The binder, an antibody Fv, covers a patch of loops and short strands lying mostly toward the C-terminal end of the small subunit of nitrite reductase (NAD(P)H) from Gammaproteobacteria. All structures and binding effects described here are computed, not measured.

Target sequence: MSQLTSNDGQPNWVKVADKSQLFPNTGVCALVNQQQIAIFWDQHKDQLFAVSNYCPFSKANVLSRGLIGDYQGQSMLAAPTYKQRFNLETGECFDDEHVSIAVYPIKESNGEILIAA

Starting design: VH: EVQLVQSGAEVKKPGASVKVSCKASGYGSSFLYSHWVRQAPGQGLEWIGGISTITGNTKYRQKFQGRVTMTADTSTSTVYMELSSLRSEDTAVYYCARKRIDRYRNVTSASFAVWGQGTLVTVSS VL: DVQVTQSPSSLSASVGDRVTITCRSSQSVLSEYGINVLSWYLHKPGKAPQLLIYEASKRESGVPDRFSGSGSGTDFTLTISSLQPEDFATYYCMQSLDDPYTFGQGTKVEIK

Modelled complex:
Amino acid sequence: MSQLTSNDGQPNWVKVADKSQLFPNTGVCALVNQQQIAIFWDQHKDQLFAVSNYCPFSKANVLSRGLIGDYQGQSMLAAPTYKQRFNLETGECFDDEHVSIAVYPIKESNGEILIAA
Amino acid sequence: EVQLVQSGAEVKKPGASVKVSCKASGYGSSFLYSHWVRQAPGQGLEWIGGISTITGNTKYRQKFQGRVTMTADTSTSTVYMELSSLRSEDTAVYYCARKRIDRYRNVTSASFAVWGQGTLVTVSS
Amino acid sequence: DVQVTQSPSSLSASVGDRVTITCRSSQSVLSEYGINVLSWYLHKPGKAPQLLIYEASKRESGVPDRFSGSGSGTDFTLTISSLQPEDFATYYCMQSLDDPYTFGQGTKVEIK
Repeated sequence: MSQLTSNDGQPNWVKVADKSQLFPNTGVCALVNQQQIAIFWDQHKDQLFAVSNYCPFSKANVLSRGLIGDYQGQSMLAAPTYKQRFNLETGECFDDEHVSIAVYPIKESNGEILIAA
Repeated sequence: EVQLVQSGAEVKKPGASVKVSCKASGYGSSFLYSHWVRQAPGQGLEWIGGISTITGNTKYRQKFQGRVTMTADTSTSTVYMELSSLRSEDTAVYYCARKRIDRYRNVTSASFAVWGQGTLVTVSS
Repeated sequence: DVQVTQSPSSLSASVGDRVTITCRSSQSVLSEYGINVLSWYLHKPGKAPQLLIYEASKRESGVPDRFSGSGSGTDFTLTISSLQPEDFATYYCMQSLDDPYTFGQGTKVEIK
């Protein structure tokens, strides 16, 4: 079943945090439209990422506790317990072709962090 | 969006090898997974195998096991498929393909949304 | 290996006709995540295959709404509600739940 809710016209930006609430390379979790979203600030690239906090392997909302890194220019997230690795731009799992995590548009505007969910 | 450009047509004799390249460009050109599919004249589509560009892990259809080698060069966003011990029945158009990416879900369907233009390999004695 | 069988092997139809192609898998293609890992492709001579339907029933972006897919588990259908001249092609279903990925043998649709 497909859940297509947007009209493709405009992103629906929702404020989820102030920039001051983020820490370099350490995830924080925000609740957006009743979904847990993990937010990462990659200090090295000065880039923001927003992904689902739910890990399909551990079946728990834990991805904000993961570690981010870089592999061959690809921003990567390693899940906590079992260290499955995800591409932070596409959500694809490096370790299982059939698994991904949801990724969301994110930006900073006037000291605020906005996510399109 | 992502574009896949393959190397040109090849003519080979039986027993030789061929190496076909597939270069990705555009947004998201750094692939995690790449697949190869072929079509021999008068035949249907046939999956050959796939590769994880990051780990180098491969999976091949059994009939190609021992004759096919897939490799990736992430610095050039290029994957290669080499087929050895060529036979006349290996004459086909070879396609590289990449799966559809669905950014808003925790699952993928492994359907091939992006395809290279195809590379004709002709094996004739 | 999962065998995928299409029916018919070929058909002839007129512009405006409703066309139905079936695809049967020897094993269920319903994943543990609740999706049918079955896709449909259009293939014309000299061109790369084109994805039409993914996950049995979802239309890929840019595909006309006259194309629809249905089915679950082992039995699937591609429907073209009103055949157009550009729909002359060979159509393939593919299961990609289990290795090796397997295509049906193809259905050639000829326009009268």

Numbering is sequential along each chain. At the start, heavy Y33, H35, K59 and K99 surround target E97, while heavy CDR3 runs along target S100 to P105. Each step makes one swap in the working design, the best so far, and is compared with it.

The first step swaps N to I at heavy position 106, in CDR3, where the asparagine hydrogen-bonds to the backbone of target A102. The calculation is indifferent, and asparagine stays. Isoleucine lies against target Y54, I101 and A102 and makes a backbone hydrogen bond with target S100, which may offset the lost polar contact.

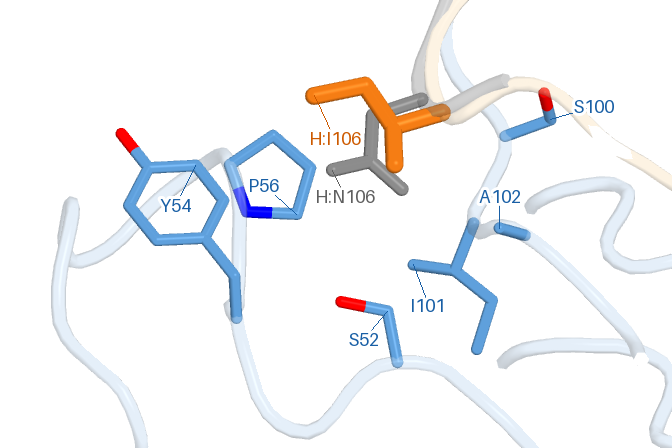
N to I at heavy position 106, with the old side chain gray, the new one orange and target residues, including Y54, I101 and A102, blue. Dashes in these pictures mark polar contacts in a single prediction; the description keeps to bonds found in a majority of the models.

In heavy CDR2, I54 rests against target Y71, and the swap is I to L at position 54. Neither residue is preferred, so isoleucine remains. Leucine contacts target Y71 and F94, and its backbone bonds to that tyrosine. Hydrogen bonds are both gained and lost elsewhere, and the two isomers seem to suit this aromatic patch equally.

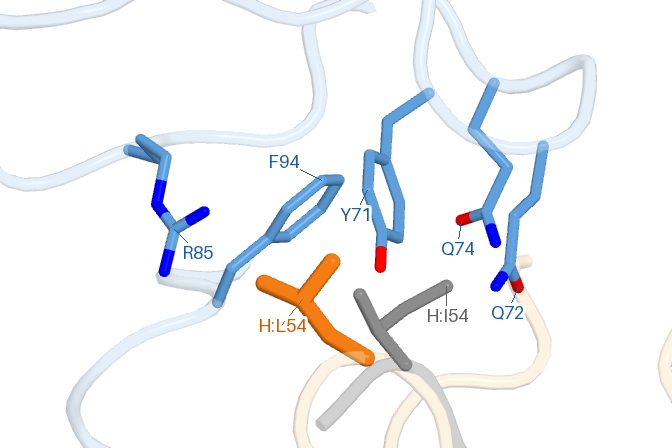
I to L at heavy position 54, near target Y71 and F94.

Next comes R to I at heavy position 103, a CDR3 residue that touches target V103 and pairs with its backbone. The swap is neutral in the calculation and is not kept. Isoleucine preserves both contacts, suggesting that the positive charge contributes little.

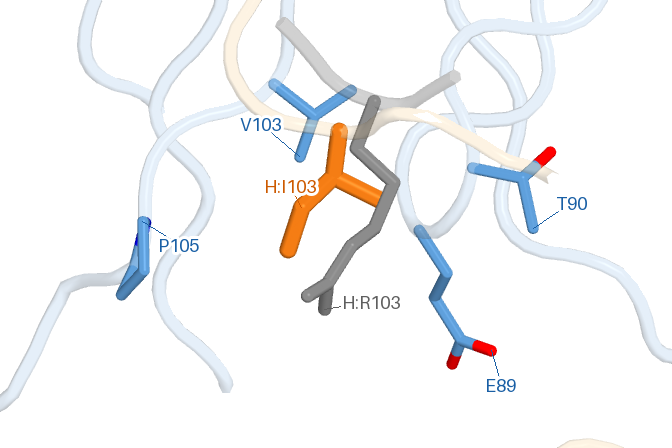
R to I at heavy position 103, near target E89, T90 and V103.

Light L97, in CDR3, only grazes target H98. Swapping L to E at light position 97 makes no appreciable computed difference, and leucine is retained. Glutamate is just as peripheral, probably too distant for its charge to matter.

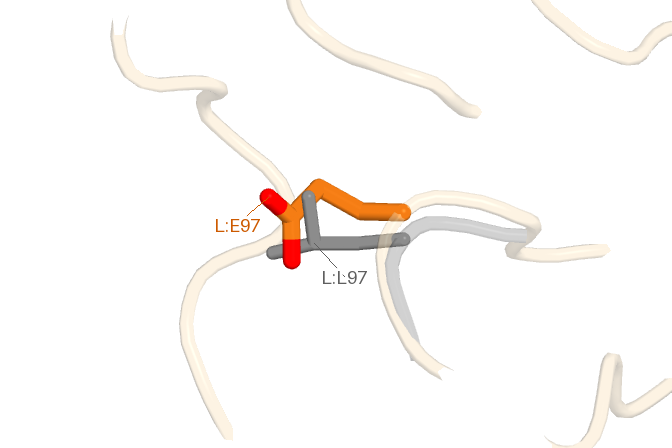
L to E at light position 97, with no target residue near enough to show.

The swap of N to D at heavy position 106 puts an acid in place of the amide bonded to the target A102 backbone. The calculation rates the two alike, leaving the working design unchanged. Aspartate keeps that bond in the model and adds one to target S52; its similar size and shape may explain the tolerance.

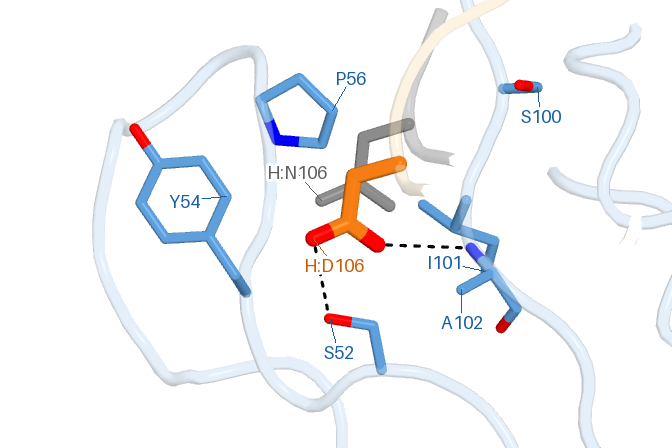
N to D at heavy position 106, near target S52 and A102.

Heavy K59, in CDR2, forms a salt bridge with target E97, and this step swaps K to V at position 59. The variant is neither favored nor disfavored, and lysine stays. Valine has no lasting contact with the target. The bridge thus appears dispensable, perhaps because other binder residues already hold the glutamate.

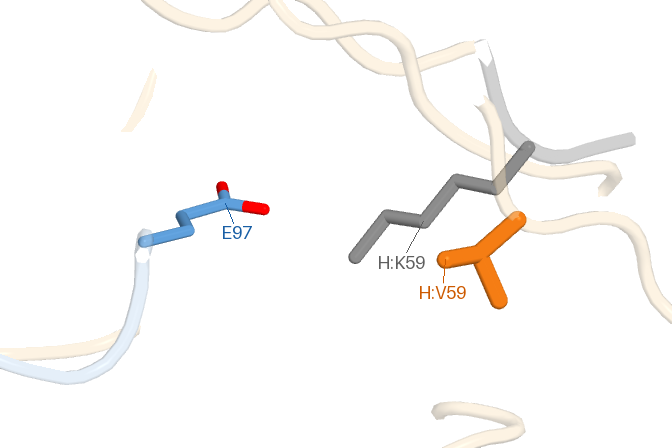
K to V at heavy position 59, near target E97.

With N to Y at heavy position 106, an aromatic ring replaces the side chain that bonds to the target A102 backbone. The calculation shows no preference, and the swap is set aside. Tyrosine leans on target Y54 and P56, and its backbone bonds to target S100 while heavy V107 loses its bond to that residue. This looks like an even exchange of contacts.

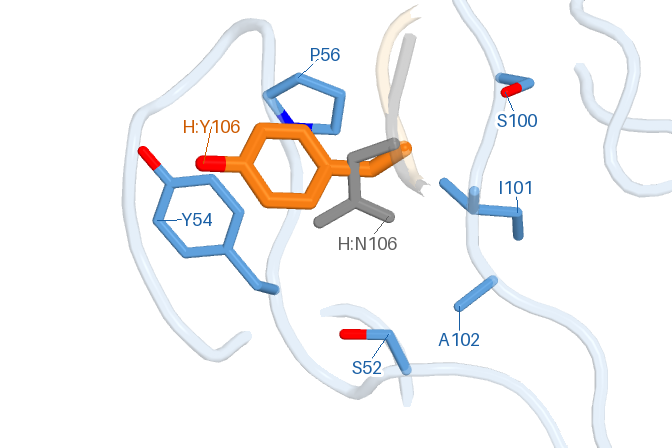
N to Y at heavy position 106, near target Y54, P56 and S100.

Farther along heavy CDR3, A110 just brushes target H98. The swap of A to P at heavy position 110 is favored by the calculation and enters the working design. Proline sits against target E97 and H98, while light Y101 gains a hydrogen bond to target E97 and heavy Y104 meets target V103. The ring probably fills space that alanine leaves open, and its restricted backbone may steady the loop.

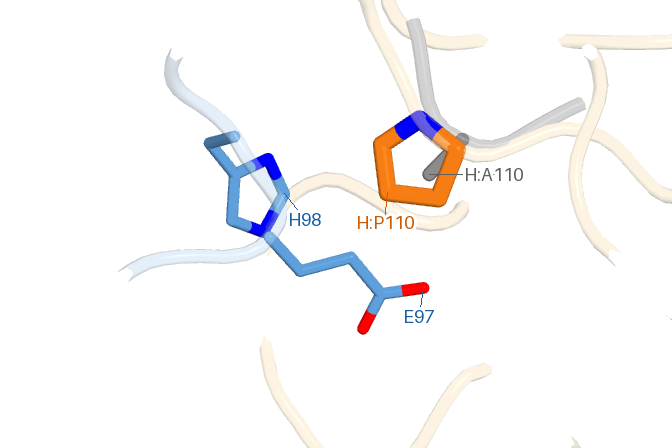
A to P at heavy position 110, near target E97 and H98.

The next step swaps S to V at heavy position 52, in CDR2, where serine makes marginal contact with target F94. The calculation favors valine, which is carried forward. Its own contact remains marginal, but heavy T108 now meets target H98 and V99, and heavy R103 meets target V103. Heavy K99 loses its bond to the target E97 backbone, and heavy Y104 leaves target P105. The local contacts do not explain the gain, which may be indirect.

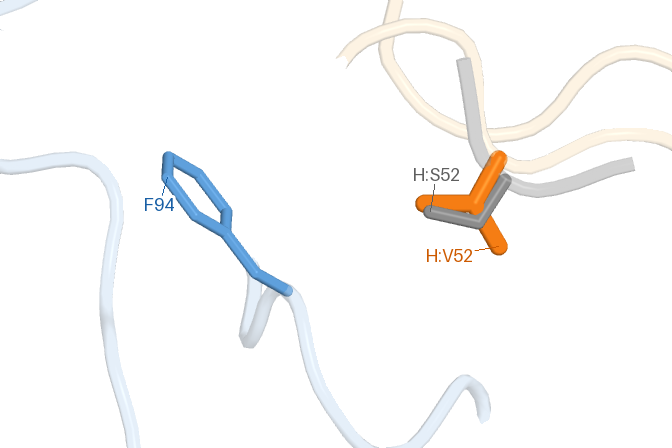
S to V at heavy position 52, near target F94.

In the working design, heavy Y104 of CDR3 now lies against target S2 and L4, near the N terminus. Swapping Y to F at heavy position 104 leaves the computed standing about the same, so tyrosine is kept. Phenylalanine contacts target L4 and P105, suggesting that the ring can pack here without a hydroxyl.

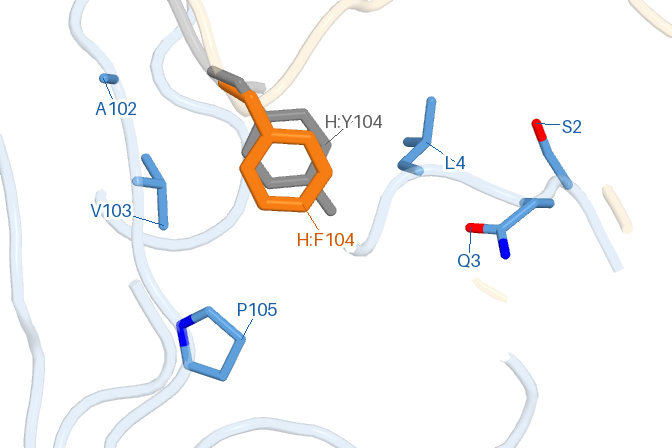
Y to F at heavy position 104, near target S2, L4 and P105.

By this stage heavy N106 hydrogen-bonds to target S52 and the target A102 backbone, and rests on target Y54. The swap of N to H at heavy position 106 is disfavored by the calculation and dropped. Histidine retains the packing but neither hydrogen bond, probably because its ring cannot place polar atoms where the smaller amide does.

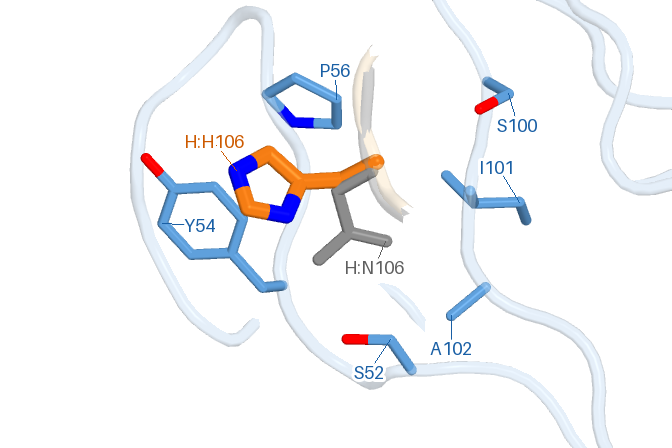
N to H at heavy position 106, near target S52, Y54 and A102.

Heavy F31, in CDR1, has no persistent contact with the target, and the swap is F to G at position 31. Glycine is favored by the calculation and joins the working design. It only skims target T90 and E92, but its neighbors engage: the heavy S30 backbone bonds to target N87, and heavy L32 touches that residue and bonds through its backbone to target E92. Heavy I101 and R103 give up some packing. Removing the bulky ring and freeing the backbone may let CDR1 settle closer.

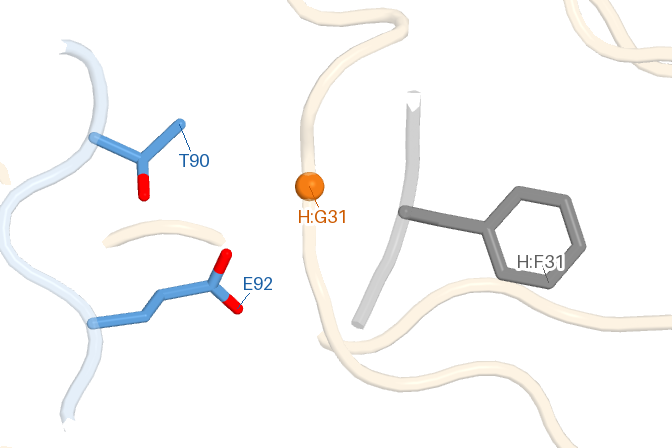
F to G at heavy position 31, near target T90 and E92.

Another step swaps N to M at heavy position 106, where asparagine still bonds to target S52 and A102 and touches target Y54. The calculation disfavors methionine, and asparagine stays. Methionine keeps the packing and gains a backbone bond with target S100, whose bond to heavy V107 disappears. Contacts gained elsewhere apparently do not repay the loss of the amide's hydrogen bonds. Isoleucine and tyrosine may be tolerated in the earlier background because asparagine is less engaged there.

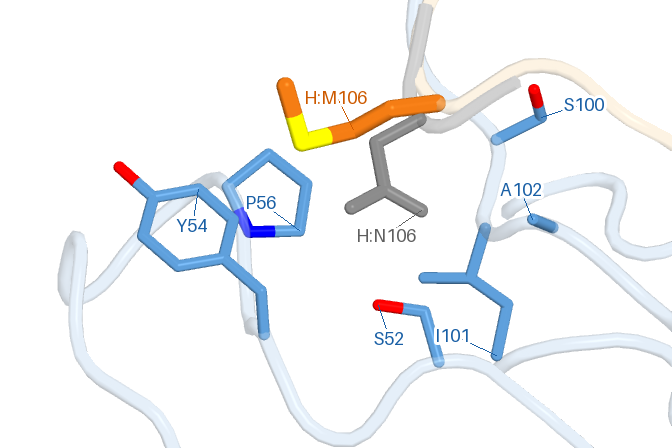
N to M at heavy position 106, near target S52, Y54, S100 and A102.

The swap of P to N at heavy position 110 replaces the ring seated against target E97 and H98. It is strongly disfavored by the calculation, and proline is retained. Asparagine hydrogen-bonds to target H98 but loses the packing. Despite some gains elsewhere, heavy Y33 also loses its bond to the target D96 backbone, and heavy T108 parts from target V99. Since proline outranks both alanine and asparagine, its shape and rigidity likely matter more than an added polar contact.

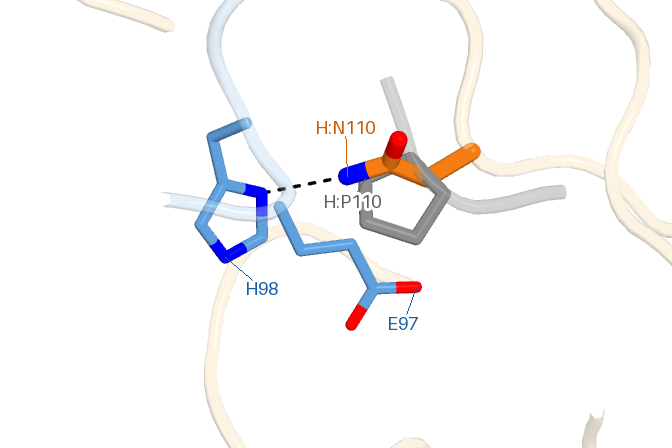
P to N at heavy position 110, near target E97 and H98.

The best design overall carries three heavy-chain swaps: F to G at position 31, S to V at position 52 and A to P at position 110. The calculation favors it over the start by a wide margin, and its interface is predicted with confidence.

Final design: VH: EVQLVQSGAEVKKPGASVKVSCKASGYGSSGLYSHWVRQAPGQGLEWIGGIVTITGNTKYRQKFQGRVTMTADTSTSTVYMELSSLRSEDTAVYYCARKRIDRYRNVTSPSFAVWGQGTLVTVSS VL: DVQVTQSPSSLSASVGDRVTITCRSSQSVLSEYGINVLSWYLHKPGKAPQLLIYEASKRESGVPDRFSGSGSGTDFTLTISSLQPEDFATYYCMQSLDDPYTFGQGTKVEIK

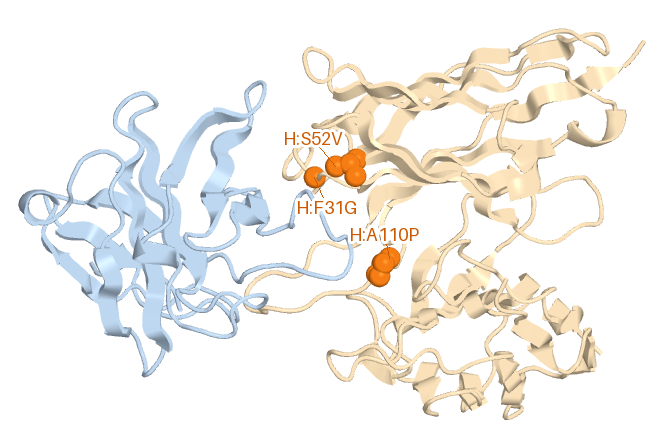
The final complex, with the target pale blue, the binder pale orange and the side chains that differ from the start as orange spheres.

The predictions favor a binder that grips the target loop around E97 and H98. Heavy Y33 supplies an aromatic ring and hydrogen bonds to the loop's backbone, heavy H35 and light Y101 offer polar partners for target E97, and heavy P110 adds compact, rigid packing. Beside them, heavy R105 to V107 hydrogen-bond along target S100 to A102, with a small polar side chain fitting heavy position 106. Aliphatic side chains at heavy positions 32 and 54 cover target F94 and Y71. Glycine at heavy position 31 and valine at heavy position 52 are preferred despite little direct contact.

The predictions argue against asparagine in place of heavy P110, phenylalanine at heavy position 31, and histidine or methionine in place of a fully engaged heavy N106. The charge changes tried at heavy positions 59, 103 and 106 and light position 97 scarcely alter predicted binding, so loop shape and close fit appear to count for more on this surface.